# Fitting a helical minibinder to a DUF7688 protein

A tyrosine stands out on the target's surface, where a methionine, a glutamine and phenylalanines from the starting binder gather around its ring. The target is a DUF7688 domain-containing protein from Weeksellaceae, possibly just one domain of it, and the binder is a 75-residue helical miniprotein. All structures and outcomes here come from computer predictions of the interface, not from measurements.

Target sequence: METKDRAEIHQNGQWILKGDITAIRVIFKNLIGENFQGKAYDDYIEYIALNQGFKKGEIQLYIDKEFIKKGTIK

Starting binder: SPSLEEMLAAFLEQALEIRKEGDEEELRIVVELFVNTFGMTREEFEREMEKVLEKMGGDPEKREAYEKVKEFLPQ

A model of the two together, with the target as the first chain:
């Protein structure tokens, strides 16, 4: 199976978003809110998450079908 | 629900932090993510962000971050 999209973000056993490694890593970092806190930031992230098809809860990052790390959309 | 002004302000704080770390590619991706998520044209984004920046009293660091953000807006 060949795909040009090397990275995926999964939730509840389903891939929700896939794309190139750099874009997906940045989106994953954004979704889990590593560097920012506050109600306005949390609301902004929730809006992005819902627009992409995510729910609050655990998400998993895969690259080349290999699990890399997990994080939480608050 | 959050207002567009509140979300733009949070976005600008995020952009400022990304610039401090020097990762222009991350900034580009985040700008594109925001604009595509909210369906904003360049003109709409600039109009609304100028309102946010005016309320912030002309903070030079935020203004500089915004100037970099503008480089990544769609034409």
């Amino acid at each position: 199976m060949e795909t040009k999209d090397r990275a995926e973000i999964h939730q509840n056993g389903q891939w929700i978003l896939k794309g190139d490694i750099t874009a997906i890593r940045v989106i994953f970092k954004n979704l889990i809110g590593e560097n920012f806190q506050g109600k306005a930031y949390d609301d902004y992230i929730e809006y992005i998450a819902l627009n992409q098809g995510f729910k609050k809860g655990e998400i998993q990052l895969y690259i080349d079908k290999e699990f890399i790390k997990k994080g939480t959309i608050k | 629900s959050p207002s567009l002004e509140e979300m733009l302000a949070a976005f600008l704080e995020q952009a400022l932090e990304i610039r401090k770390e020097g990762d222009e590619e991350e900034l580009r991706i985040v700008v594109e993510l925001f604009v595509n998520t909210f369906g904003m044209t360049r003109e709409e984004f600039e109009r609304e962000m100028e309102k946010v920046l005016e309320k912030m009293g002309g903070d030079p660091e935020k203004r500089e971050a915004y100037e970099k953000v503008k480089e990544f807006l769609p034409q």

That tyrosine is the target's Tyr44, part of a mostly helical site facing binder helices 1 and 2. Each round makes replacements in the reference, meaning the best binder so far.

## Along binder helix 2

Round 1. What do T37A, E48N and K70L do to the starting design?

Prediction: The variant ranks higher and becomes the reference. Binder Ala37 meets target Tyr47, Ile48 and Asn51 as threonine did, so a methyl group seems sufficient there. Binder positions 48 and 70, on helices 3 and 4, have no lasting target contact, and binder Phe34 loses its packing against target Tyr44. Alanine is a plausible source of the gain, but is not tested alone.

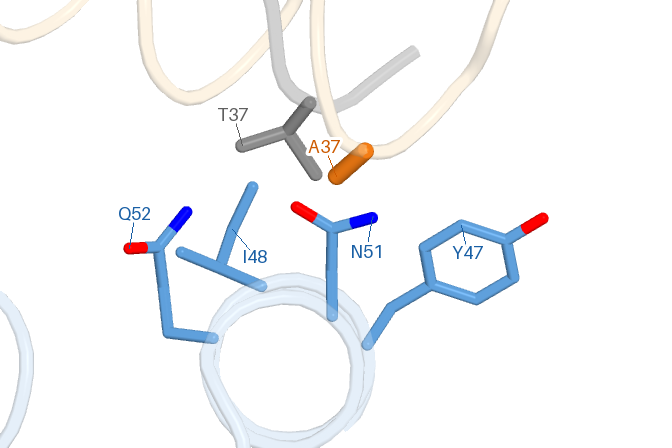
T37A beside target Tyr47, Ile48, Asn51 and Gln52, with the old side chain gray, the new one orange and target residues blue. These views use one predicted model apiece and draw its polar contacts as dashes; the text counts only contacts that most of the models share.

Round 2. How does the binder fare with E6F, E13K and L33D?

Prediction: It falls far behind, with no reliable placement on the target. In the reference, binder Leu33 nestles among target Ile27, Asn30, Ile48 and Gln52, while Glu6 and Glu13 on binder helix 1 only graze the surface. Burying a charged aspartate between isoleucines is the likeliest problem.

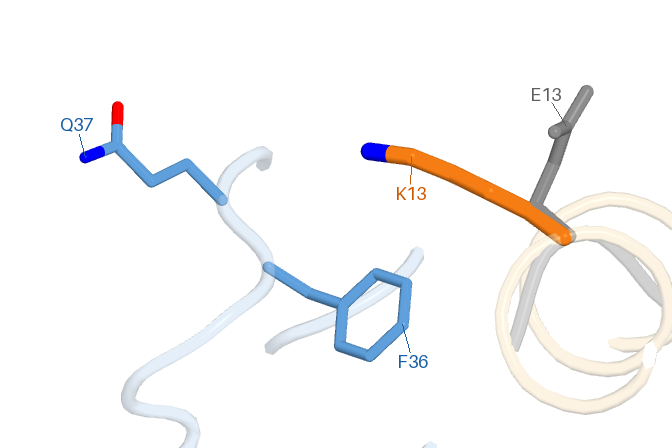
E13K overlaid on the reference pose, near target Phe36 and Gln37.

Round 3. Where do E21Q and I29R leave the design?

Prediction: It ranks much lower, and its bound position is uncertain. Binder Ile29 normally covers target Ala23 and Val26, a nonpolar patch that probably suits a long, charged arginine poorly. Binder Glu21 only brushes target Lys29, though losing its charge may also matter.

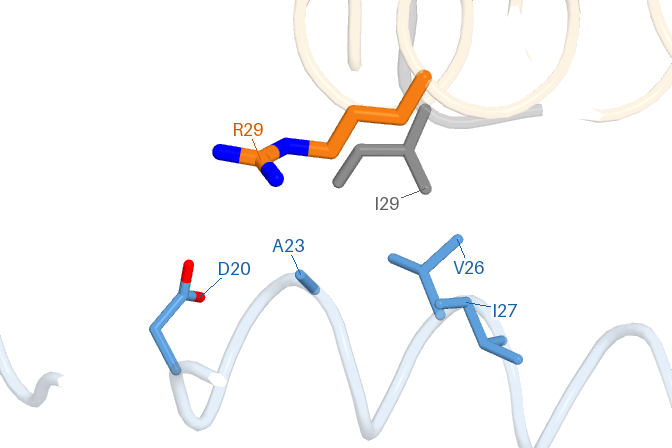
I29R overlaid on the reference pose, with target Asp20, Ala23, Val26 and Ile27.

Round 4. What about I29L with F38L?

Prediction: The pair underperforms badly in silico, yielding no dependable complex. Leucine branches differently from binder Ile29, which may spoil the fit against target Ala23 and Val26. It also lacks the ring that binder Phe38 lays against target Tyr44, Tyr47 and Ile48. Either replacement could be responsible, suggesting that shape matters as well as hydrophobicity.

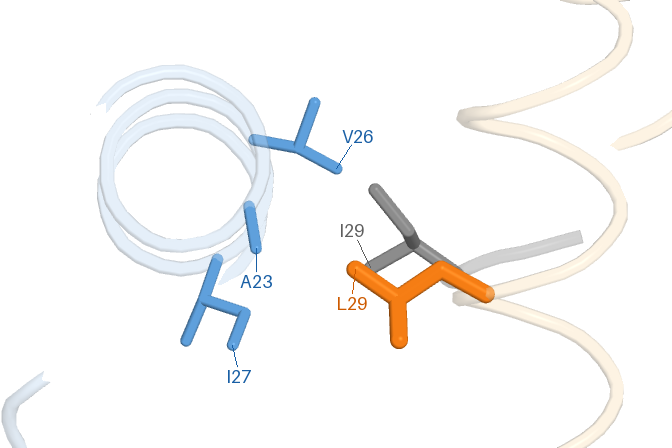
I29L overlaid on the reference pose, beside target Ala23, Val26 and Ile27.

## Around the target's aromatic rings

Round 5. How do E17Q and E43S compare with the reference?

Prediction: They come out ahead, and both are kept. On binder helix 1, Gln17 rests against Phe36 in a target loop, as glutamate did. A neutral amide may be more comfortable than a charge beside that ring. Binder position 43, on helix 3, has no stable target contact before or after, so the contacts leave the cause open.

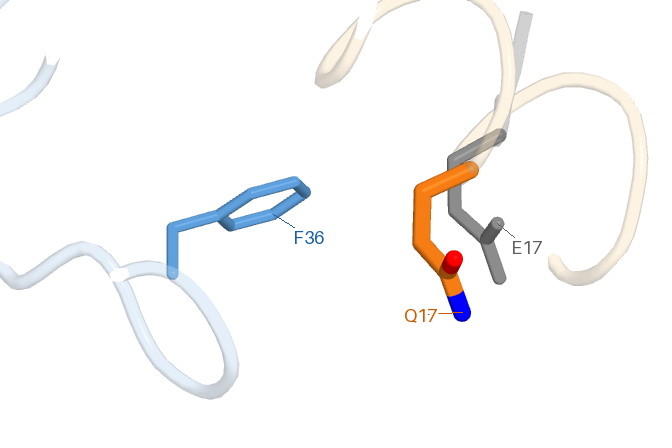
E17Q next to target Phe36.

Round 6. What follows from N36L and A37Q?

Prediction: The design ranks far lower and finds no convincing bound arrangement. Binder Ala37 lies against target Ile48 and Asn51, where glutamine may simply be too long. Leucine also removes the polar side chain of binder Asn36, which lightly touches target Asn51.

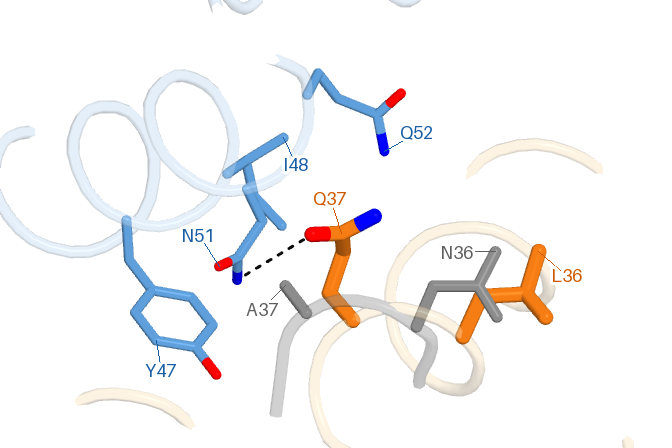
A37Q and N36L with target Tyr47, Ile48, Asn51 and Gln52.

Round 7. Do E26D, A37E and F38I move the design up or down?

Prediction: It comes out far behind, without a trustworthy pose. Binder Glu26 touches target Val26 and forms a salt bridge with target Lys29, which the shorter aspartate may struggle to reach. Further along binder helix 2, Glu37 would bring bulk and charge beside target Ile48, and Ile38 offers no ring to target Tyr44 and Tyr47. Any of these could contribute.

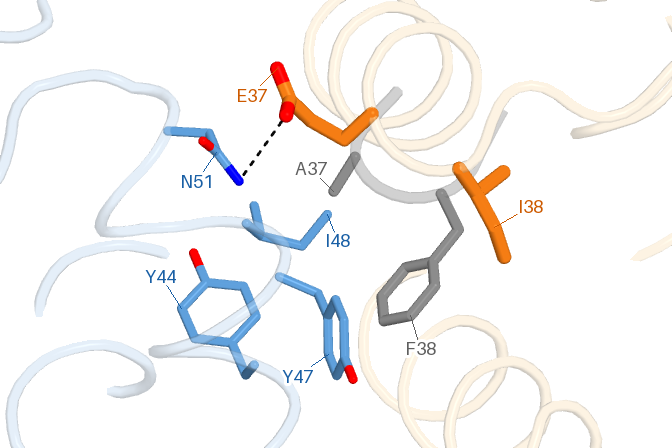
A37E and F38I among target Tyr44, Tyr47, Ile48 and Asn51.

Round 8. What happens with M7H, F34W and F38M?

Prediction: The variant ranks lower. On binder helix 1, Met7 lies against target Asp43 and Tyr44, whereas histidine meets Tyr44 and Tyr47. Binder Trp34 turns a faint contact into a hydrogen bond to target Tyr44 and packing against Tyr44 and Ile48. Binder Met38, however, hardly reaches the tyrosines that phenylalanine covered, a loss that may outweigh the additions.

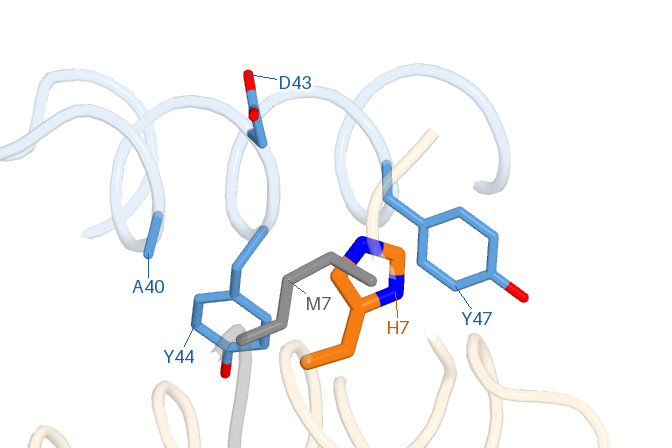
M7H near target Ala40, Asp43, Tyr44 and Tyr47.

Round 9. How does the design respond to E13A, Q17W and R19K?

Prediction: It outperforms the reference in silico, and all three helix 1 replacements carry forward. Binder Trp17 keeps glutamine's contact with target Phe36 and extends to Asn35, so its broad ring plausibly covers the loop better. Binder position 13 still only skims target Phe36, and position 19 has no steady partner. Elsewhere, binder Glu21 gains a salt bridge to target Lys29, while binder Val30 and Leu33 pick up target Asn30 and Gln52, respectively.

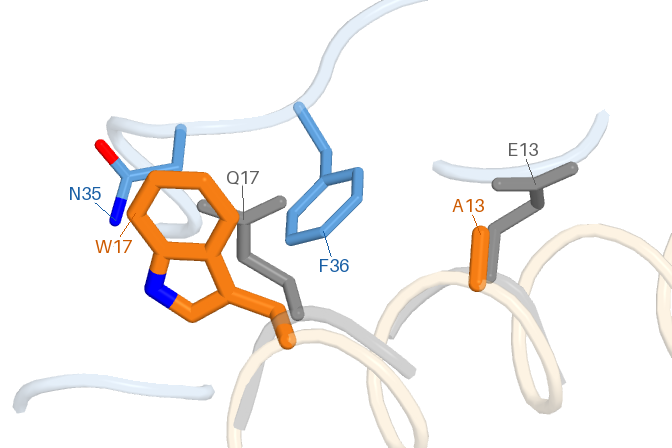
Q17W and E13A beside target Asn35 and Phe36.

## The polar rim and the nonpolar centre

Round 10. What is the effect of E5L and N36D?

Prediction: This pair ranks higher and joins the reference. Binder Asn36 made a backbone hydrogen bond with target Asn51; Asp36 bonds to both Asn51 and Gln52. A carboxylate readily accepts hydrogen bonds from amides, which may explain the gain, since binder position 5 makes no lasting target contact. Binder Ala10 also settles against target Ala40, while binder Val30 loses target Asn30.

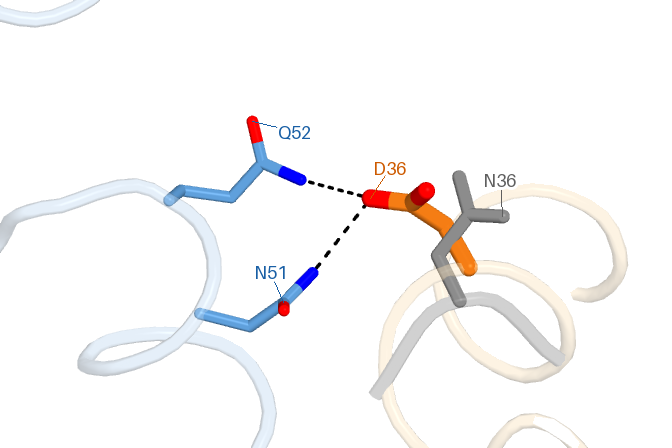
N36D with target Asn51 and Gln52.

Round 11. Where does a binder with M7V and A10M rank?

Prediction: Far lower, with no well-defined position on the target. Binder Ala10 tucks against target Ala40, Tyr41 and Tyr44, probably leaving little room for methionine. Valine, short and branched, may also miss the contacts that binder Met7 makes with target Asp43 and Tyr44.

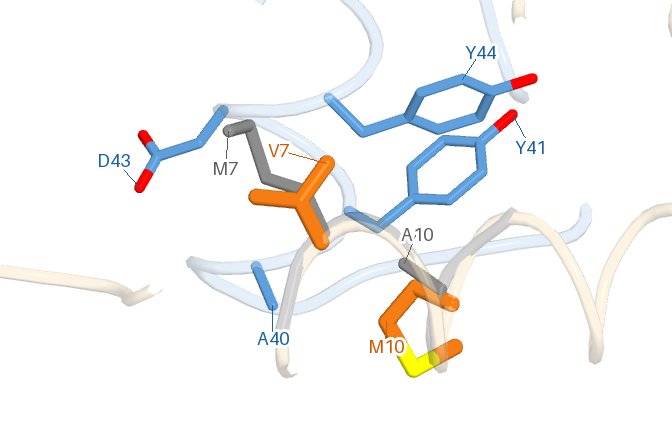
A10M and M7V overlaid on the reference pose, with target Ala40, Tyr41, Asp43 and Tyr44.

Round 12. What comes of I29V, L33I and F34L?

Prediction: The design underperforms severely in silico and cannot be placed with confidence. Valine shortens binder Ile29 where it meets target Ala23 and Val26. Isoleucine moves the branch point of binder Leu33, which fits against target Ile27, Asn30 and Ile48. Binder Phe34 scarcely contacts the target, but could support the binder's own fold. These similar side chains appear not to be interchangeable, at least all at once.

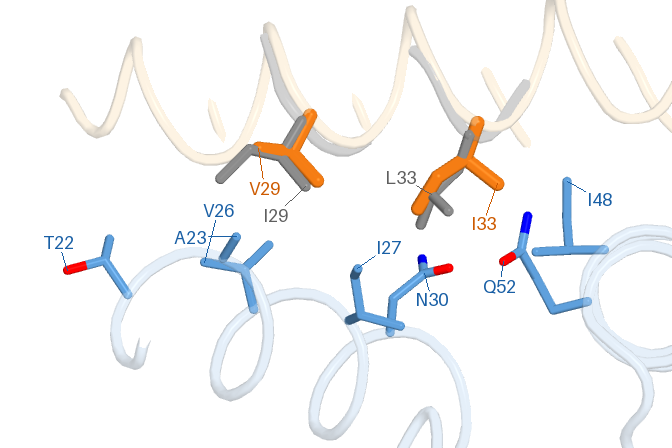
L33I and I29V overlaid on the reference pose, near target Ala23, Val26, Ile27, Asn30 and Ile48.

Round 13. How do E25N, L33Y and F38W fare together?

Prediction: They land far behind, and no reliable complex emerges. Binder Leu33 and Phe38 both press against target Ile48, so enlarging them may crowd the centre of the interface. Binder Glu25 has only a glancing contact with target Thr22, making it a less likely cause.

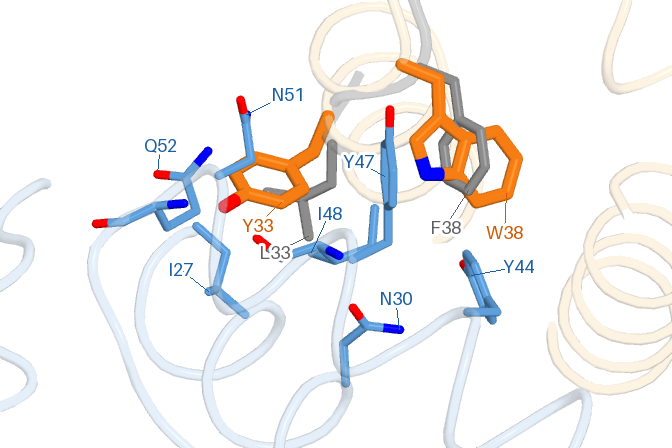
L33Y and F38W overlaid on the reference pose, among target Ile27, Asn30, Tyr44, Tyr47 and Ile48.

Round 14. And if L33Y is paired with E21R?

Prediction: The variant again ranks much lower, its pose unresolved. A second setback with tyrosine strengthens the suspicion that it cannot fit among target Ile27, Asn30 and Ile48. Yet arginine would also turn binder Glu21's salt bridge with target Lys29 into a meeting of like charges, so the blame remains unsettled.

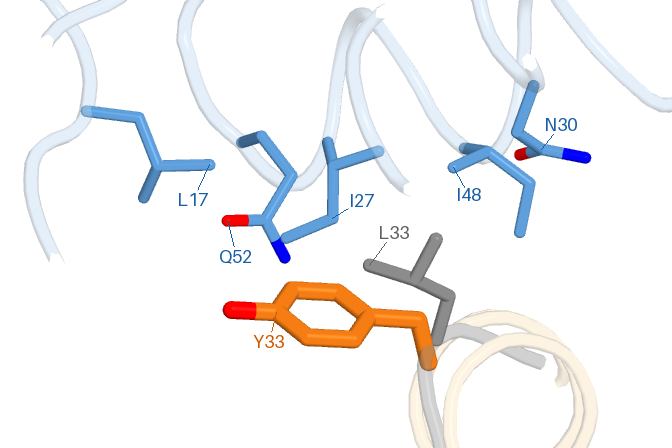
L33Y overlaid on the reference pose, with target Leu17, Ile27, Asn30, Ile48 and Gln52.

Round 15. What do D36S and A37V bring?

Prediction: The design comes out far behind. Binder Ser36 loses aspartate's hydrogen bonds to target Asn51 and Gln52. Binder Val37 retains alanine's contacts with target Tyr47, Ile48 and Asn51, but valine is bulkier and less suited to a helix, so both replacements may carry a cost. Meanwhile, binder Ile29 gains target Thr22, and binder Met7 loses target Asp43.

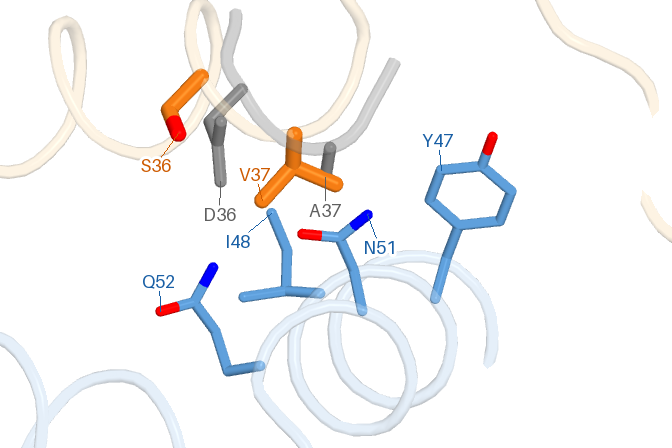
A37V and D36S beside target Tyr47, Ile48, Asn51 and Gln52.

Round 16. How does E6V with A37E turn out?

Prediction: It underperforms by a wide margin in silico, lacking a credible bound pose. Binder Glu6 merely brushes target Ala40, whereas binder Ala37 sits against target Tyr47, Ile48 and Asn51. As in rounds 6 and 7, a long polar side chain probably fits that space poorly.

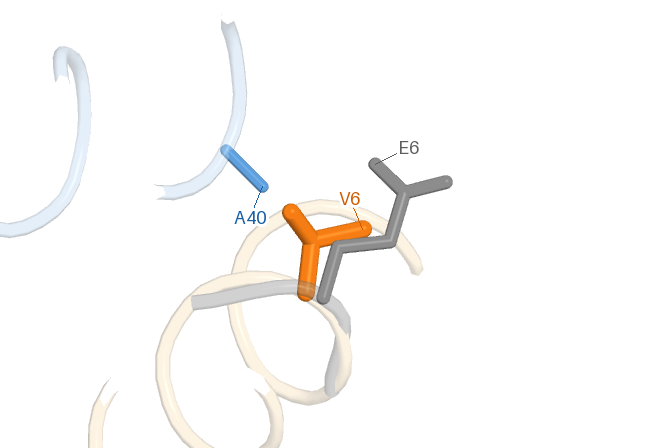
E6V overlaid on the reference pose, near target Ala40.

## The interface as a whole

The best design is the reference from round 10, carrying E5L, E13A, E17W, R19K, N36D, T37A, E43S, E48N and K70L. It ranks far higher than the start, and its interface is predicted with confidence.

Final binder: SPSLLEMLAAFLAQALWIKKEGDEEELRIVVELFVDAFGMTRSEFERNMEKVLEKMGGDPEKREAYEKVLEFLPQ

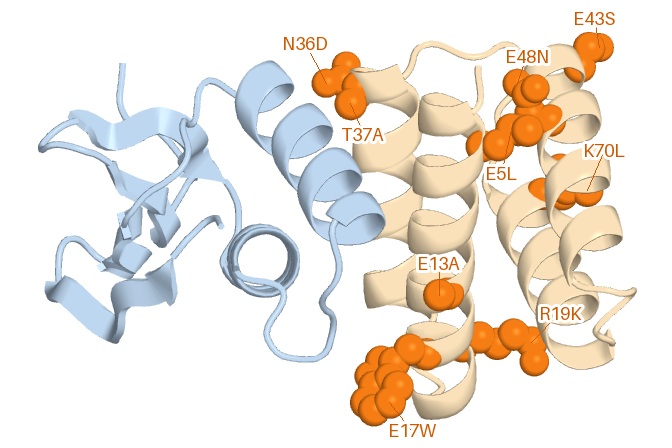
The final complex, with the target pale blue, the binder pale orange and side chains that differ from the start as orange spheres.

Because replacements always come in groups, preferences at single positions are inferences. The predictions favor a closely fitted nonpolar face on binder helix 2: Ile29 on target Ala23 and Val26, Leu33 among target Ile27, Asn30 and Ile48, a small Ala37 beside target Tyr47 and Ile48, and an aromatic Phe38 against target Tyr44 and Tyr47.

On binder helix 1, they favor a flexible Met7 and a small Ala10 around target Tyr44, and a broad Trp17 over target Asn35 and Phe36. Binder Phe11 and Gln14, never varied, also meet target Tyr44, with the glutamine hydrogen bonding to it and to target Asn30 and Tyr41. At the rim, acidic side chains appear to suit the site: binder Glu21 and Glu26 pair with target Lys29, and binder Asp36 with target Asn51 and Gln52.

The predictions argue against charge at binder positions 29, 33 and 37, extra bulk at 10, 33 and 37, and giving up the polar contacts at the rim. Even mild nonpolar replacements of binder Ile29, Leu33 or Phe38 deserve caution, since every variant that alters one of them ranks lower.